# Substitutions in a minibinder against a CYTH domain-containing protein

The target is a CYTH domain-containing protein from Candidatus Buchananbacteria.

Target sequence: MNIEIEVKARCSDLVKLKKSLKKIGARRIGKIHQVDTYFLLSPKHRYRWAPRLRIREHWPKGKSFLEYHEPINKFKAREFEVAVNDPKTVKLILKKLGYLREAIIDKVREKYTYQGLHIDVDQVKGLGKFIEVECMKNRKDSLKRIYNFYIKLGISPKDLIPEKRYLDMTWEK

Starting binder sequence: RRRRRRRREEIEELQMKIAILARIAEAVMEDLRESRESGPDDADADADVEDLLEILKDLIKEIAELMKEKARVKKEMQ

Folding the sequences together gives this model.
Amino acid sequence: MNIEIEVKARCSDLVKLKKSLKKIGARRIGKIHQVDTYFLLSPKHRYRWAPRLRIREHWPKGKSFLEYHEPINKFKAREFEVAVNDPKTVKLILKKLGYLREAIIDKVREKYTYQGLHIDVDQVKGLGKFIEVECMKNRKDSLKRIYNFYIKLGISPKDLIPEKRYLDMTWEK
Amino acid sequence: RRRRRRRREEIEELQMKIAILARIAEAVMEDLRESRESGPDDADADADVEDLLEILKDLIKEIAELMKEKARVKKEMQ
Repeated sequence: MNIEIEVKARCSDLVKLKKSLKKIGARRIGKIHQVDTYFLLSPKHRYRWAPRLRIREHWPKGKSFLEYHEPINKFKAREFEVAVNDPKTVKLILKKLGYLREAIIDKVREKYTYQGLHIDVDQVKGLGKFIEVECMKNRKDSLKRIYNFYIKLGISPKDLIPEKRYLDMTWEK
Repeated sequence: RRRRRRRREEIEELQMKIAILARIAEAVMEDLRESRESGPDDADADADVEDLLEILKDLIKEIAELMKEKARVKKEMQ
């Protein structure tokens, strides 16, 4: 179980964003293709900020995970994860148990680090372009570190969307 | 003069910082309102509310300090 603290923002220009990240000294880790398939126990559990079960896959290859994401508030969540060898079979098991497939979030993610922060630059199929800044440690100053980073990056305040997960954005269609 | 331009840029930077903090504070306040309306029945929920209140207090204090600094810089332009 891990505690995640993060803030998401919209991004209109990935090239400019990546140049800004380089200038302030963020280090590029790499680029991944990540596909998240979300499941619900029943339609009654489809509400904002409800916990979610997902199968996370990496393409063309990489580890897959079964993950349980438990929001605490707009910034903080508990995350439980376990690696799985055969995500296709796990999806079938969930279906046989009665779980409903809620959505698929298909994204290309470019990962950076900066002074203990994880920065994800995302292109999300059907939703657009985003940045997520995360502090993996549950510290009193974690949220302050994140918003100070956004200040340093020069992000527009209106682009900050701490209240929305990608999953929530699929509901607005 | 360059002194006036530098002070205008300083004011704009302070305004941007205040606006970002205000955006975060707004989201914290929404969490607090939603927590009251949901009414969870356990001690873990109460601890999370206390954390949010402490965060909000710190944000309000930081915003006030930046507003005082902005006002000081504006007076120096006169």

All structures and binding effects described here come from computation rather than measurement.

## The surface around target residues 72–78

With D48N, in binder helix 2, predicted binding to the target improves. The original aspartate rests against target I72. Asparagine keeps that contact and adds a hydrogen bond to target N73. The two side chains are similar in size, but the neutral amide can donate as well as accept hydrogen bonds, which may suit this polar neighbour better. D48N is carried forward into the parent sequence, the best design so far, on which the next variant is built.

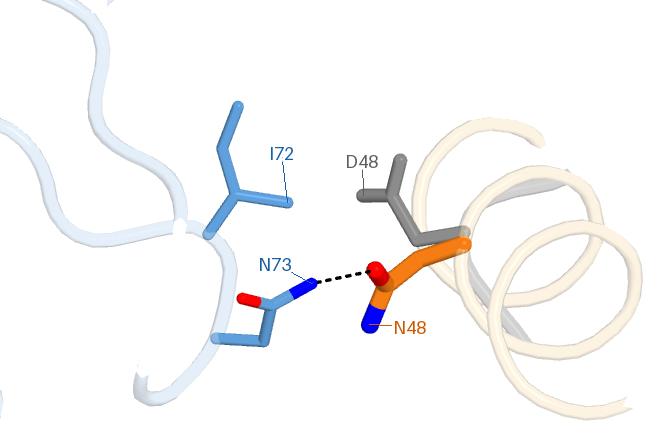
D48N beside target I72 and N73, with the old side chain in gray, the new one in orange and target residues in blue. Only one of the repeated predictions is pictured each time, with dashes for its possible hydrogen bonds; some don't hold up in repeat predictions, and the text doesn't count them.

I24V, in binder helix 1, appears to impair binding in the model. Isoleucine lies against target F75, L143 and Y147, and valine still reaches the same residues. Because valine is shorter by a carbon, a plausible inference is that it fills this hydrophobic patch less completely. The parent sequence keeps I24.

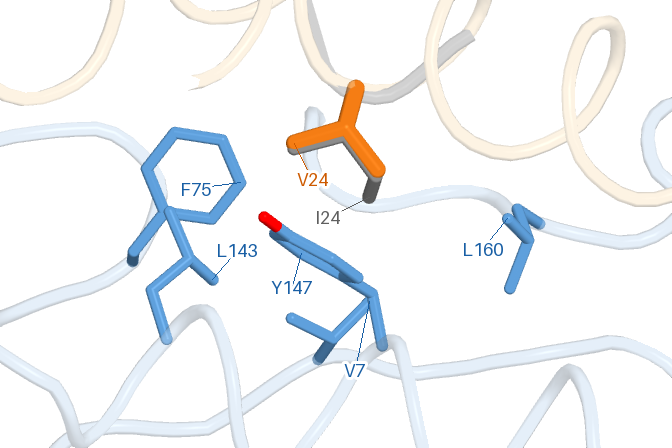
I24V among target V7, F75, L143, Y147 and L160.

The binder with E30L, also in helix 1, is a weaker predicted hit than the parent sequence. Glutamate lies along target K74, whereas leucine only grazes it. An acidic side chain probably complements the lysine better than a hydrocarbon does, even without a salt bridge. E30 stays.

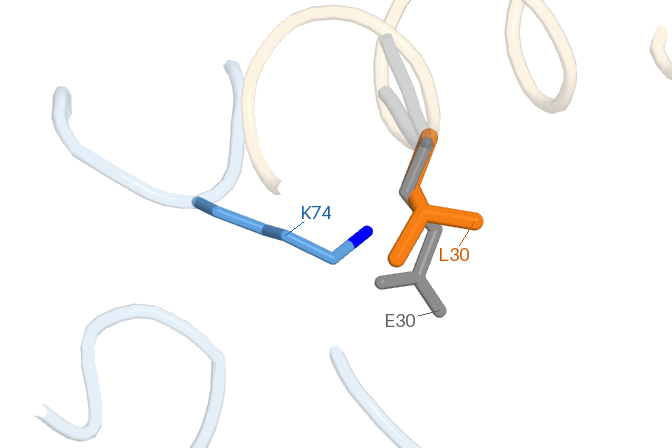
E30L next to target K74.

For A27V, M29R and D44E together, the computed comparison with the parent sequence is positive for binding. In helix 1, binder A27 touches target F75 and P162, and the larger valine keeps both while extending to target K74. Binder position 29 has no stable contact with the target as either methionine or arginine. In helix 2, both aspartate and glutamate at position 44 form a salt bridge with target R78. Fuller packing by valine is a reasonable explanation, but no variant separates these substitutions, so the gain belongs to the set. All three join D48N in the parent sequence.

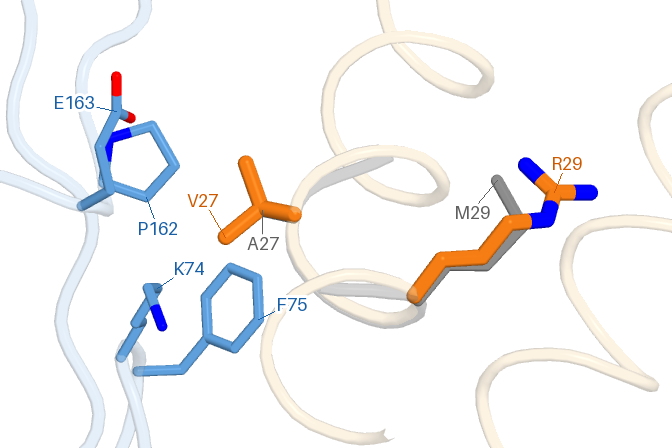
A27V and M29R, shown with target K74, F75, P162 and E163.

## The flanks at target K140 and N73

When it comes to R1M, S35M and E54R, predicted binding stays about where it was. The binder's first residue makes no lasting target contact in either form. In helix 1, M35 reaches target N73, which serine did not. In helix 2, R54 still lies against target K140 but cannot form the salt bridge that glutamate made. The bridge from binder D31 to target K74 also disappears. New packing may offset the lost charge pairs, or each change may matter little. The parent sequence is retained.

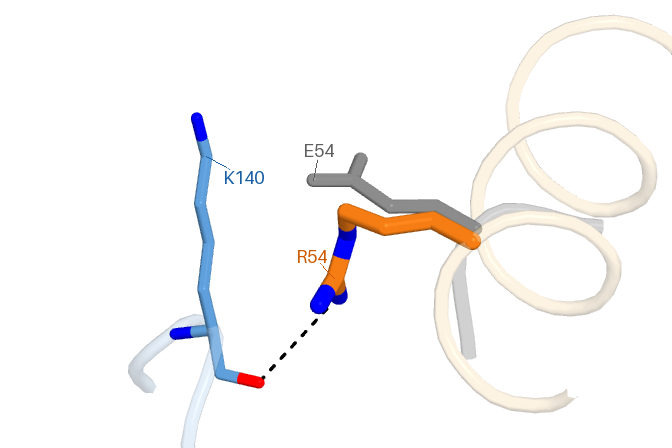
E54R next to target K140.

L52T, in helix 2, appears to impair modelled binding severely. Leucine and threonine both only brush target N73, so the direct contact does not explain the result. Elsewhere, binder D51 loses its salt bridge with target K76, and binder I55 comes away from target L143. Threonine is smaller, more polar and less favorable in a helix than leucine, so it may disturb how helix 2 is held against the target. L52 is kept.

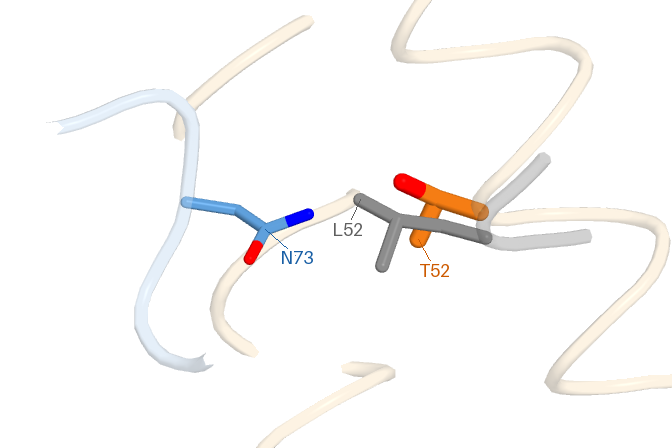
L52T next to target N73.

## The middle of helix 1 and the surrounding contacts

A binder carrying R23H, I24L and E34R, all in helix 1, is predicted to be a much weaker hit than the parent sequence. Like arginine, H23 touches target L160 and hydrogen-bonds to its backbone, but the salt bridge with target E163 is gone. L24 keeps the contacts that isoleucine has in this parent, with target F75 and Y147. R34 gives up glutamate's bridge to target K74 and settles against target W49. Binder D31 also loses its packing on target N73 and its bridge to target K74. The loss of complementary charges probably contributes, though this variant alone cannot apportion the effect. None of the substitutions is kept.

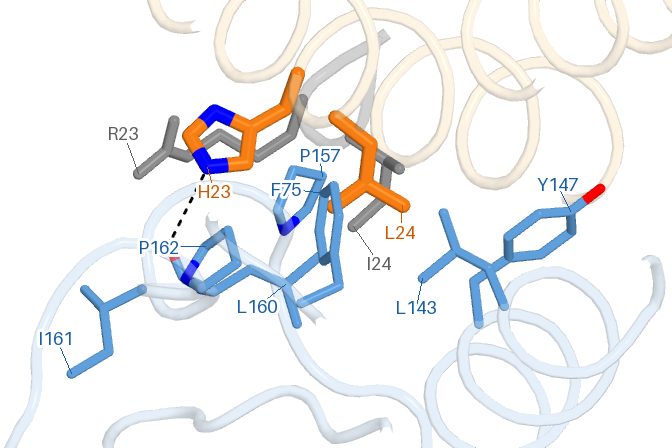
R23H and I24L with target F75, L143, Y147, P157, L160, I161 and P162.

Computed against the parent sequence, the combination of K17R, R23H and I24L is strongly negative for binding. In helix 1, R17 rests on target I151 as lysine did, and L24 again meets target F75 and Y147. H23 holds the backbone hydrogen bond to target L160 but loses both the packing on that residue and the bridge to target E163. Binder M16 gains a contact with target P157, while binder I55 leaves target L143. Chemically modest substitutions thus seem able to shift contacts on both helices. The variant is set aside.

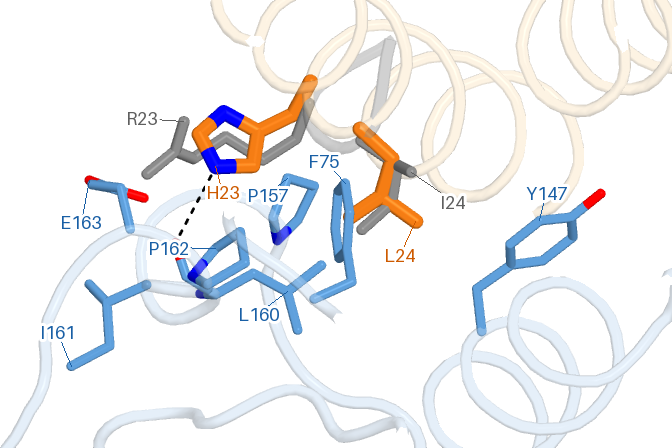
R23H and I24L with target F75, Y147, P157, L160, I161, P162 and E163.

With D41Q, L52T and E54R, predicted binding gets worse. Binder position 41, in a loop, has no persistent target contact before or after. T52 skims target N73 as leucine did, and R54 again touches target K140 without a salt bridge. Binder N48 loses its hydrogen bond to target N73, and binder I55 loses target L143, as it did with L52T alone. This fits a supporting role for leucine in helix 2, although the contacts do not explain why the combination fares less badly than the single substitution. The parent sequence is unchanged.

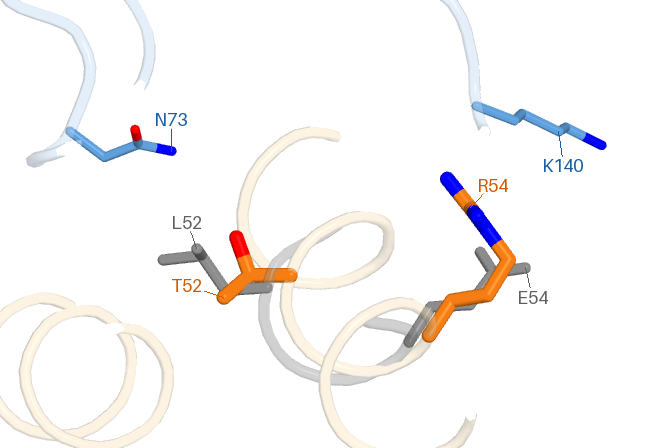
E54R and L52T with target N73 and K140.

R23H on its own appears to impair computed binding. Histidine preserves the packing and the backbone hydrogen bond at target L160, and binder M16 picks up target P157, but the salt bridge to target E163 is lost. Histidine is shorter than arginine and mostly uncharged at neutral pH, which suggests that this position benefits from reach and positive charge together. R23 is retained.

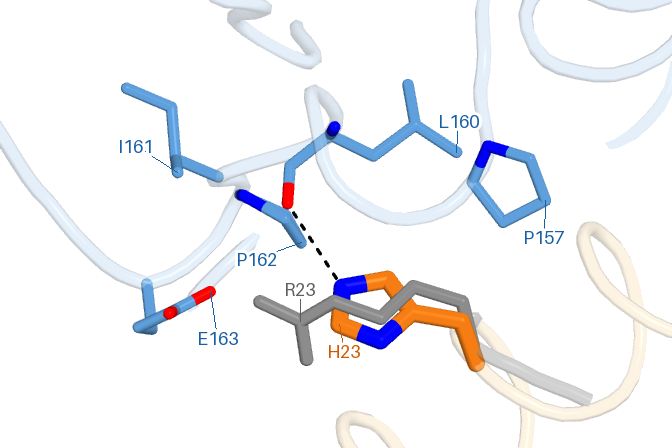
R23H with target P157, L160, I161, P162 and E163.

The binder with R23H, E30K and Q78R is expected to be a far weaker hit than the parent sequence. H23 again keeps its contacts with target L160 and loses the bridge to target E163. Binder K30 still lies along target K74, but now places one positive charge beside another. The binder's terminal residue 78 engages no target residue consistently in either form. Repulsion between the lysines could explain why the drop exceeds that of R23H alone, and would agree with the preference for glutamate over leucine at position 30, but E30K is not isolated. Nothing is carried forward.

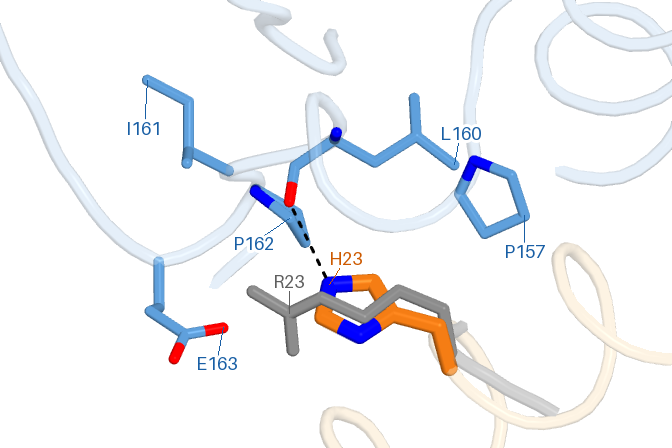
R23H in this variant, beside target P157, L160, I161, P162 and E163.

For I24L alone, the computed outcome relative to the parent sequence is negative for binding. Leucine stays on target Y147 but loses target F75, while binder M16 gains target P157. Leucine did reach target F75 in the earlier combinations, as did valine, so that lost contact is unlikely to be the whole explanation. More probably, isoleucine's particular length and branching fit this patch better than either alternative. I24 remains.

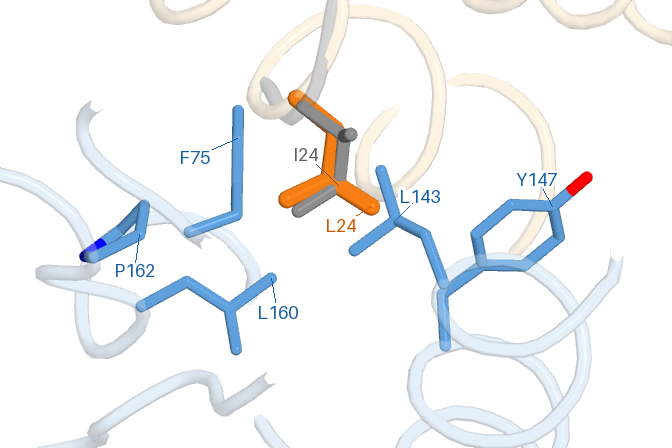
I24L among target F75, L143, Y147, L160 and P162.

## The polar rim and the hydrophobic center

With E34R, N48H and L52N together, predicted binding gets much worse. R34 trades the salt bridge with target K74 for a glancing contact with target W49. H48 still rests on target I72, but hydrogen-bonds to that residue's backbone instead of to target N73. N52, like leucine, has only marginal contact with target N73. Binder D31 loses its packing on target N73 and its hydrogen bond to the backbone of target K74. Binder I55 leaves target L143, as it did with threonine at position 52. Both helices seem disturbed, and the effect cannot be assigned to one substitution. The parent sequence stands.

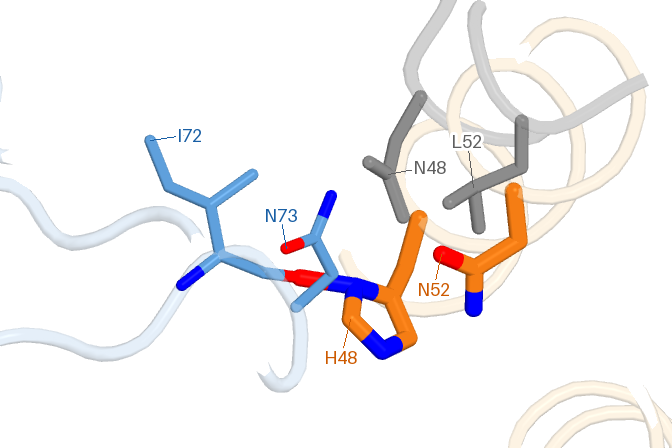
N48H and L52N beside target I72 and N73.

L21D, R23W and I24F together appear to impair modelled binding greatly. In the parent sequence, binder L21 lies on target Y147, binder R23 engages target L160 and E163, and binder I24 meets target F75 and Y147. The variant cannot be placed reliably on the target, so its contacts are unknown. On general chemical grounds, a charge on the hydrophobic face of helix 1, two bulky rings and the removal of arginine could each be costly. These substitutions are dropped.

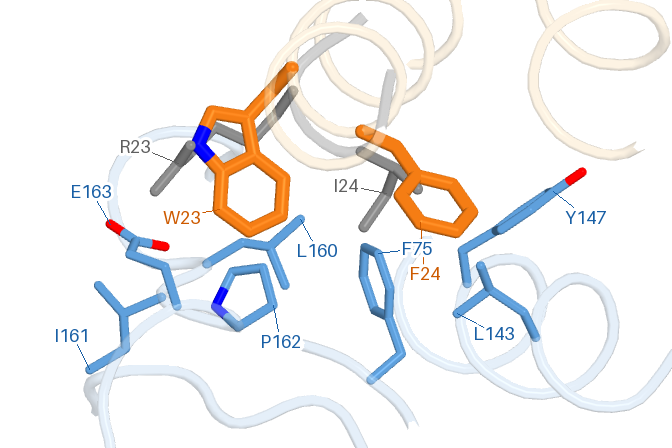
R23W and I24F, with the variant overlaid on the parent's pose, beside target F75, L143, Y147, L160, I161, P162 and E163.

The binder with E34R alone is a much weaker predicted hit than the parent sequence. Glutamate forms a salt bridge with target K74, whereas arginine only grazes target K74 and W49. Reversing the charge removes an attraction and probably introduces repulsion. Because this substitution is enough for a large loss, the earlier combinations containing it say little about their other members, including N48H. E34 is kept.

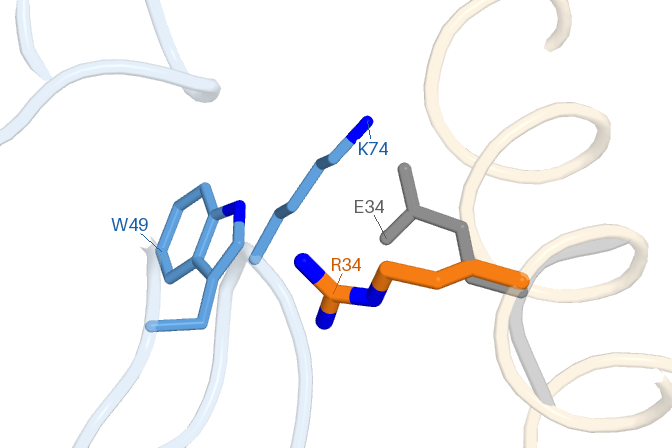
E34R with target W49 and K74.

## The interface as a whole

The best design overall carries A27V, M29R, D44E and D48N. It is predicted to bind better than the starting design, and its interface is modelled with confidence.

Final binder sequence: RRRRRRRREEIEELQMKIAILARIAEVVREDLRESRESGPDDAEADANVEDLLEILKDLIKEIAELMKEKARVKKEMQ

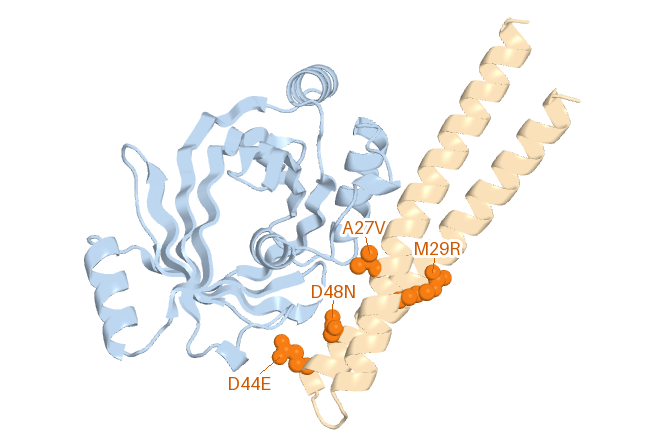
The final complex, with the target in pale blue, the binder in pale orange and side chains that differ from the start as orange spheres.

The predictions favor a hydrophobic face shared by two binder helices. Binder I20 covers target I151, P157 and L160. Binder I24, V27 and V28 gather around target F75, binder L21, I24 and L59 meet target Y147, and binder I55 rests on target L143. Most of these roles rest on the modelled structure alone, but at position 24 isoleucine is directly preferred to both valine and leucine. Leucine is also favored at binder position 52 despite its scant target contact, probably because it supports helix 2.

Around that face, the predictions favor complementary polar side chains: arginine at binder position 23 for target E163, acidic residues at binder positions 30, 31 and 34 around target K74, and asparagine rather than aspartate at binder position 48 for target N73. Binder E44, D51 and E54 pair with target R78, K76 and K140, respectively, although the last pairing seems dispensable in at least one combination. V27, R29 and E44 are supported only as a group. The changes to avoid, on these predictions, are positive charge near target K74, removal of the acid at position 30, histidine in place of arginine at 23, a shorter or differently branched side chain at 24, and a small polar residue at 52.